Student: Which surface of the target does this binder cover?

Tutor: A mostly helical face of a YafQ family toxin, from a type II toxin-antitoxin system in Prevotellaceae. Hydrophobic side chains from helices and strands lie there beside polar and charged ones.

Student: The target is: MELKVTTQFKKDLKRYKHHVNLMNSLEIVLCRLQEEGEVAPEYLPHPLRGDYKDCMECHVMDDFLLIWFDKSEPVIKLLRLGSHAELFGKGKKK

The starting binder, an antibody Fv, is: VH: EVQLVESGGGLVQPDGSLRLSCAVSGYKITKTDPLNWIRQTPGKGLEWVASVILFDMKAYNPSVKGRITISRDGSKNTFYLQMNSLRAEDTAVYYCAKSSLPGRHRVLDVWGQGTLVTVSS VL: DIQLTQSPSSLSASVGDRVTITCRASKSIDPDLGEGINWYQQKPGRAPKLLIYASSRLLSGVPSRFSGSGSGTHFTLTISSLQPEDFATYYCQQLEYWRWTFGQGTKVEIK

The predicted pose of the binder on its target:
């Protein structure tokens, strides 16, 4: 799979580039996503609904989420990286 | 087996420029592969110079910021260090280094043999 | 900006000795942020060789006489029984954010 990124994903990365544990876990997740087209079960991958229809999410660590669009094989588009509150607001999941 | 080979070192005049290469073998580099340049001055210890990170994010030691540019060329499986406005204190052996451990990209277990840069007075 | 200070700068020891090298950080190293101290061995004319990562984890293939410990601002590398091949310079290194810092080195020489 080829990984592509949005402008917003680059901004999300830049915000968290100093969070070493998050960046380490993200590298593991992205490596497998590129090689296998999926993330390991321990990252709890699942599809999203609503505004993120046809997107997947996983828990990179703690409450940090990765959101990607995978309906464009052989391309996976990385959309967002952030905390649940940051990406969906208080208590709502999209 | 992943191997790194530096090249492009040599003698250069003050204020000169030099481009170092780090050729990667045994593995095809991607936009998610970080690489680091570390230098060692004669009689001194190790000093981090620059890193290229996920999706071409870059980090530089403040002592070299503005004079040094790191880059990646996936088609040649090579990383570069462009060095401009060179000074005597830039004289060092330059190493490229990386991790072979997934998710531990800051654990430098793979090193090249180094290339010497000498800035003459 | 974190600075690492190693002590001693050099030492002389005999084969079989227990050797301890100290690395002190100017700021506390927080493992909850994924921070830690790495230890490298370097012989003349060669690239550094990683021994210990994450302060205490031994790299595969490194002899068990090497160990690392410490927390906060104080970290140690210990060689429990010095061998002839252990005469080298040792560096500690930390990663805080995208800033890499090395200690100044500790030279271990034969007595």

How do they meet?

Tutor: Every structure and outcome here is computed, not measured. Numbering runs sequentially along each chain; binder residues carry VH or VL, and the rest are the target's. VH F55 and VH M57 cover the hydrophobic patch, VH T30 rests on Q34, and VH H105 hydrogen-bonds to E27. VL reaches K17, H18 and N21.

Student: VL Y97, in CDR-L3, grazes H18 and V20. What would you expect from VL Y97→N?

Tutor: Expect roughly unchanged binding, so the change is not kept. Asparagine settles against H18, which suggests that this contact does not need an aromatic ring.

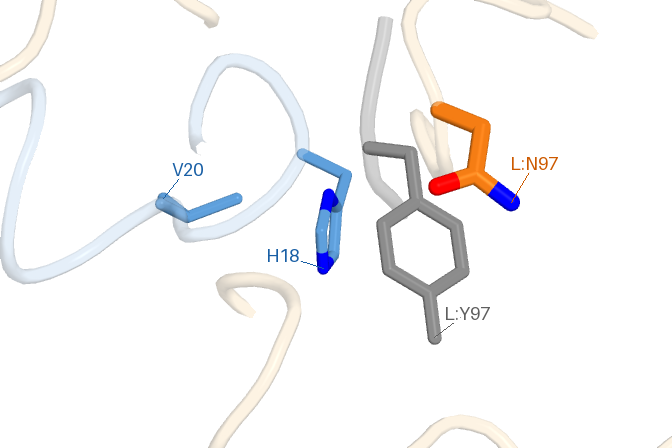
VL Y97→N beside H18 and V20, with the old side chain gray, the new one orange and target residues blue. Throughout, dashed lines are the polar contacts of just the one model drawn; only those that persist from model to model count as bonds in the text.

Student: VL L33, in CDR-L1, brushes V20 and N21. Should VL L33→F be considered a downgrade?

Tutor: Yes, a predicted downgrade, and leucine stays. No reliable bound arrangement emerges, so I can only infer that the rigid ring is too bulky here.

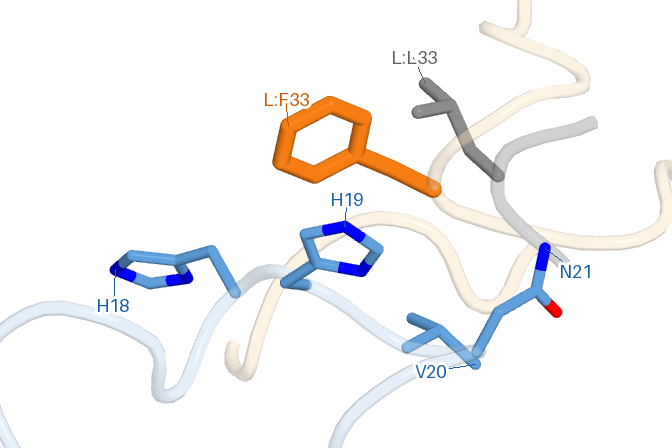
VL L33→F with target H18, H19, V20 and N21.

Student: Is VL L33→G, which removes that side chain, worse at binding than the best design so far?

Tutor: No, it is predicted to be equivalent, and is not adopted. Glycine just reaches N21. Elsewhere, VH F55 gains L13 and VH M57 gains K14, while VL W98 stops packing against K17. The leucine side chain apparently contributes little.

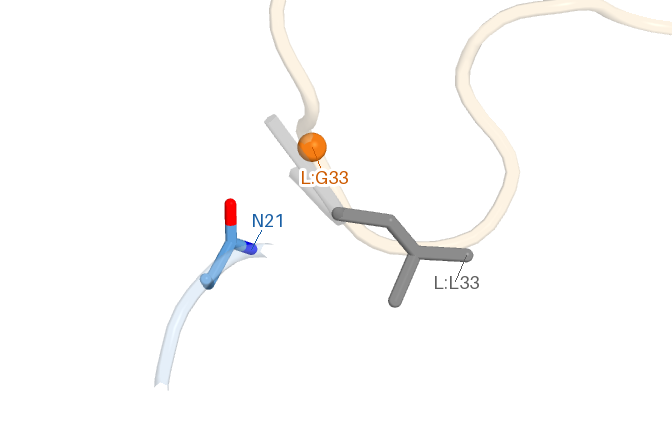
VL L33→G near target N21, with the old binder laid onto the new pose.

Student: VH G103, in CDR-H3, lightly touches N24, E27 and I28. Does VH G103→I make the association less stable?

Tutor: Yes, the modelled association is less stable, so glycine remains. The variant cannot be placed with confidence. A branched side chain may crowd the helix, or the loop may need a backbone shape that glycine adopts more easily.

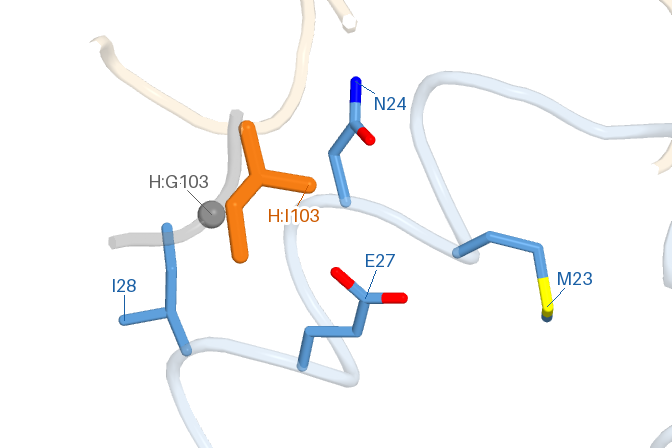
VH G103→I with target M23, N24, E27 and I28.

Student: VH L54, in CDR-H2, skims L13 and L26, and VL D32, in CDR-L1, has a backbone hydrogen bond to N21. Would VH L54→F with VL D32→A give a stronger or weaker binder?

Tutor: Neither; predicted binding is comparable, and the pair is dropped. Phenylalanine lies against L13, M23 and E27, and VL E35 gains a hydrogen bond to N24. Alanine keeps the N21 bond, as a backbone interaction allows. The changes could each be neutral or could cancel out.

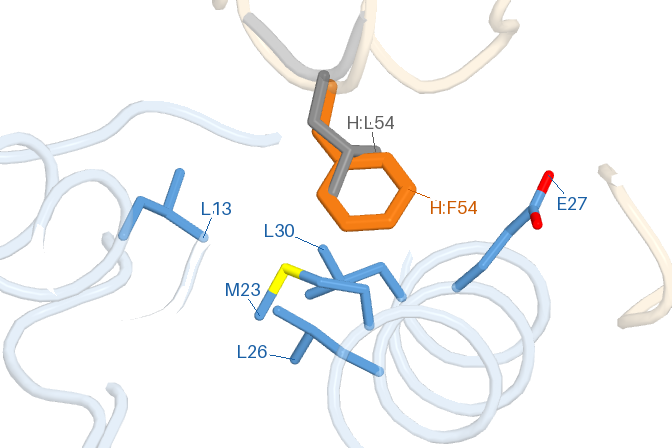
VH L54→F with target L13, M23, L26, E27 and L30.

Student: VH F55, in CDR-H2, sits among L3, V5, F9, L30 and L78. What would you expect from VH F55→S?

Tutor: Expect much weaker binding; phenylalanine is retained. There is no trustworthy pose to inspect, but a small polar serine probably cannot fill the hydrophobic space that the ring occupies.

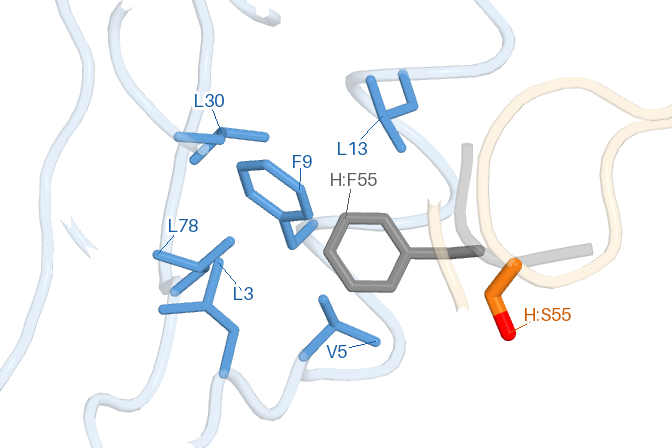
VH F55→S laid onto the earlier design's pose, with target L3, V5, F9, L13, L30 and L78.

Student: Take that same ring, plus the tyrosine near H18 and V20. Is VH F55→D with VL Y97→R a downgrade?

Tutor: Yes, a large one in the prediction, and neither change is kept. Again the pose is uncertain. Burying a charge among hydrophobic residues is costly, so aspartate is the likelier cause, in line with the serine result, though arginine's effect is not separated.

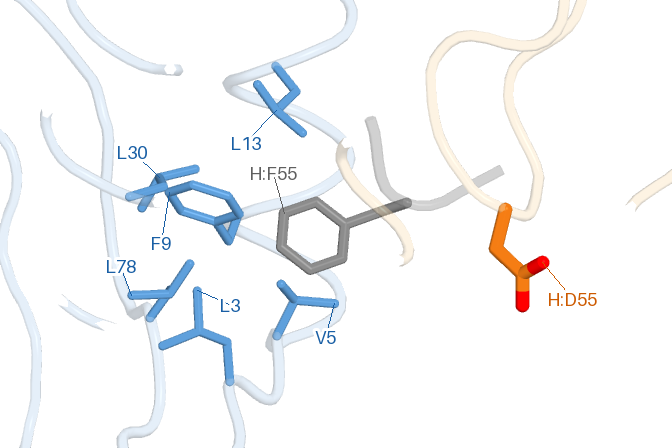
VH F55→D laid onto the earlier design's pose, with target L3, V5, F9, L13, L30 and L78.

Student: VH R106, in CDR-H3, has no lasting contact with the target. Is VH R106→M worse at binding?

Tutor: No, it is predicted to be better, and becomes the best design so far. Methionine only grazes N24, but VH L54 now packs against L13 and VH L101 against N24. VH D33 also comes close to the like-charged E27, which should be unfavorable. Methionine's own contact hardly explains the gain; perhaps the surrounding loops seat better.

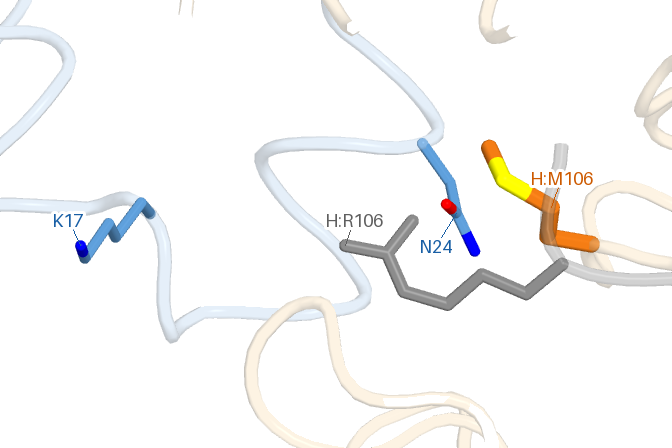
VH R106→M with target K17 and N24.

Student: VH P34, in CDR-H1, rests on E27, while VH K58, in CDR-H2, makes no consistent contact. With VH P34→Y and VH K58→T, is the binder stronger or weaker?

Tutor: Stronger, as computed, and both are carried forward. Tyrosine still lies against E27, and threonine makes a backbone hydrogen bond to K17. The larger ring may cover the helix better, and the new bond may steady CDR-H2, but neither change can be credited alone.

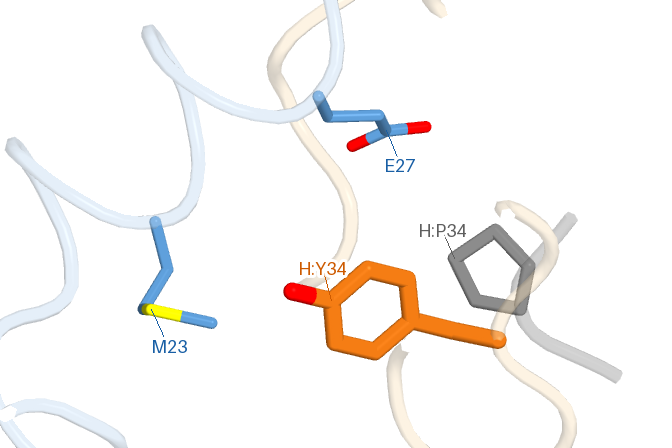
VH P34→Y with target M23 and E27.

Student: VL E35, in CDR-L1, now contacts V20 and hydrogen-bonds to N24. What would you expect from VL E35→D?

Tutor: Expect about the same binding, so glutamate stays. Aspartate, one carbon shorter, holds neither contact. That suggests they are worth little, as often happens when water can replace a hydrogen-bond partner.

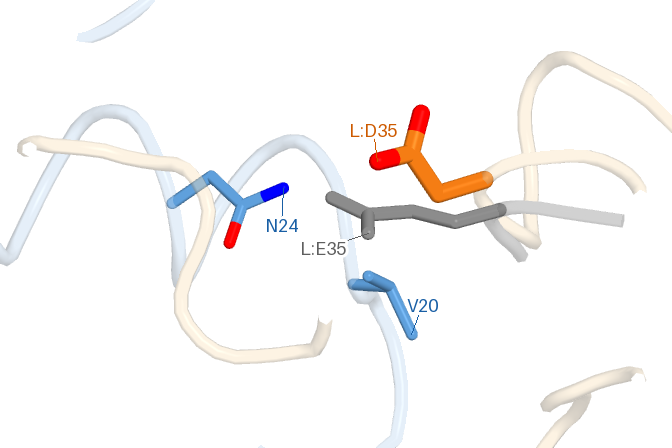
VL E35→D with target V20 and N24.

Student: VH A59, in CDR-H2, has no steady partner on the target. Should VH A59→E count as a downgrade?

Tutor: No, a predicted upgrade, and it joins the best design so far. Glutamate lies along K17, in a target loop, and forms a salt bridge with it. It probably supplies both the reach and the complementary charge that alanine lacks.

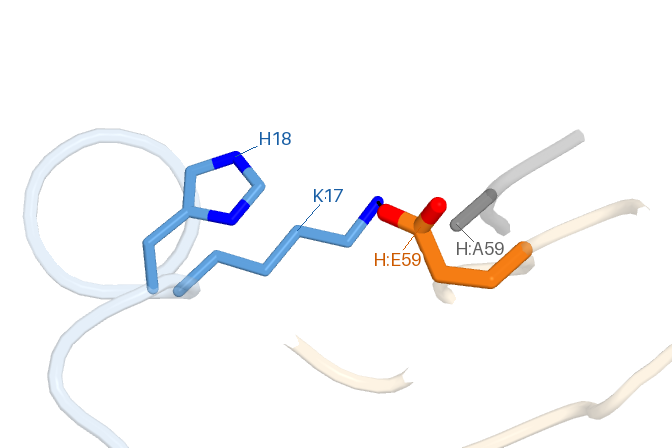
VH A59→E with target K17 and H18.

Student: With that glutamate paired to K17, is VH E59→Q worse at binding?

Tutor: Yes, it is predicted to be far worse, so glutamate is kept. Glutamine hydrogen-bonds to H18 but gives up K17. VH G103 gains backbone bonds to N24 and E27, while VH Y34 loses a bond to the M23 backbone, VH L54 leaves E27 and VH L101 leaves N24. Since glutamine is nearly the same size, the charge seems to be what matters.

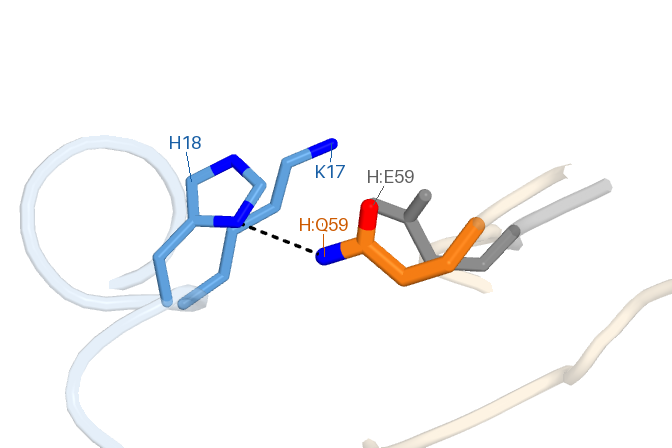
VH E59→Q with target K17 and H18.

Student: VL L33 still brushes V20 and N21. Does VL L33→N make the association less stable?

Tutor: No, computed stability is about the same, and leucine remains. Asparagine makes a backbone hydrogen bond to N21 without evident benefit. This position seems to tolerate small and medium residues, though not phenylalanine.

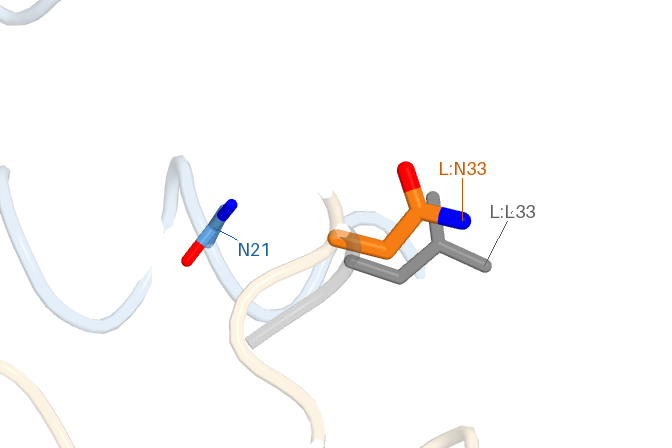
VL L33→N with target N21.

Student: VH L54 now lies against L13, L26, E27 and L30. Would you call VH L54→I stronger or weaker?

Tutor: Weaker, by prediction, so it is set aside. Isoleucine keeps L26 and picks up M23, but loses L13, E27 and L30. Branching next to the backbone probably fits poorly. Leucine and the phenylalanine tolerated in the earlier pair both branch farther out, and both reach L13.

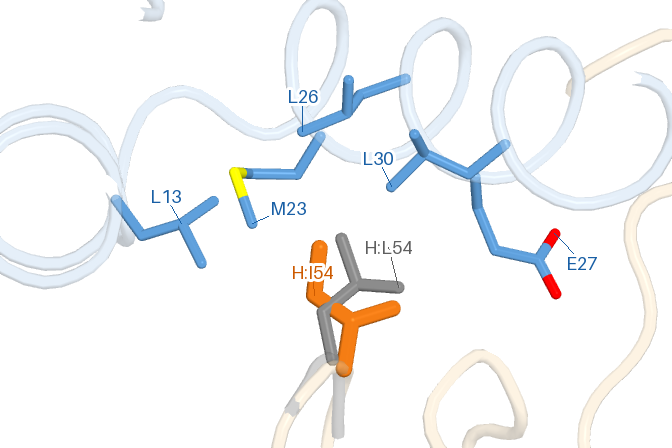
VH L54→I with target L13, M23, L26, E27 and L30.

Student: VL W98, in CDR-L3, hydrogen-bonds to the K17 backbone and presses against K17 and M23. What would you expect from VL W98→M?

Tutor: Expect stronger binding, probably, and the change is carried forward. Methionine nestles against V20 and M23. VH E59 gains a hydrogen bond to H18 and VH M106 packs against N24, although VH F55 loses L30. A flexible hydrophobic chain may fit this helix well enough to outweigh tryptophan's lost bond.

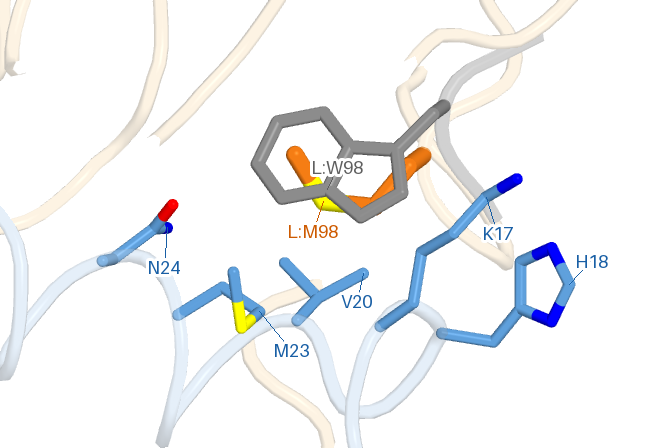
VL W98→M with target K17, H18, V20, M23 and N24.

Student: VH M57, in CDR-H2, covers L13, K14 and K17, and VH M106 sits on N24. Is VH M57→E with VH M106→R a downgrade?

Tutor: Yes, a large predicted downgrade, so both methionines stay. Glutamate forms salt bridges with K10 and K17 and still touches K14, but loses L13; arginine lies against V20. Among other shifts, VH F55 and VH G103 gain backbone bonds, while VH Y34 loses its M23 bond and VH L54 leaves E27. Uncovering L13 may hurt, as may undoing the earlier gain at VH 106, but their shares cannot be separated.

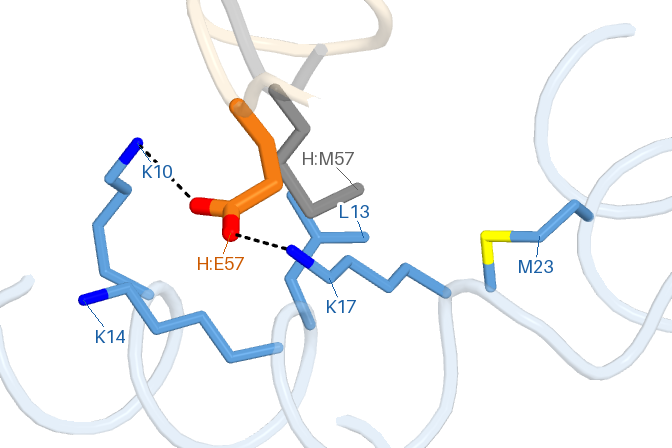
VH M57→E with target K10, L13, K14, K17 and M23.

Student: Which design is best overall?

Tutor: The one combining VH P34→Y, VH K58→T, VH A59→E, VH R106→M and VL W98→M. It is predicted to bind far better than the start, with a confidently modelled interface. Its sequence is: VH: EVQLVESGGGLVQPDGSLRLSCAVSGYKITKTDYLNWIRQTPGKGLEWVASVILFDMTEYNPSVKGRITISRDGSKNTFYLQMNSLRAEDTAVYYCAKSSLPGRHMVLDVWGQGTLVTVSS VL: DIQLTQSPSSLSASVGDRVTITCRASKSIDPDLGEGINWYQQKPGRAPKLLIYASSRLLSGVPSRFSGSGSGTHFTLTISSLQPEDFATYYCQQLEYMRWTFGQGTKVEIK

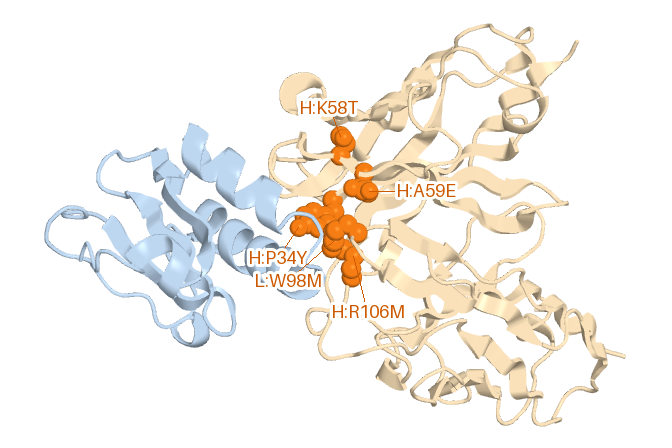
The whole final complex, with the target pale blue, the binder pale orange and side chains that differ from the start as orange spheres.

Student: What does this target want from a binder?

Tutor: The predictions favor a hydrophobic CDR-H2: phenylalanine at VH 55 against L3, V5, F9, L13 and L78, leucine at VH 54, and probably methionine at VH 57. Beside these, they favor a negative charge at VH 59 for K17, and flexible methionines at VL 98, over V20 and M23, and VH 106, by N24. VH Y34 and VH T58 are favored as a pair. VH R104 also contacts I28 and Y43 and forms a salt bridge with E42, though no change tests its importance.

They disfavor small polar or charged replacements at VH 55, isoleucine at VH 54 or VH 103, phenylalanine at VL 33, and losing the charge at VH 59. Modest changes at VL 33, VL 35 and VL 97 matter little, and extra hydrogen bonds or salt bridges do not guarantee better predicted binding.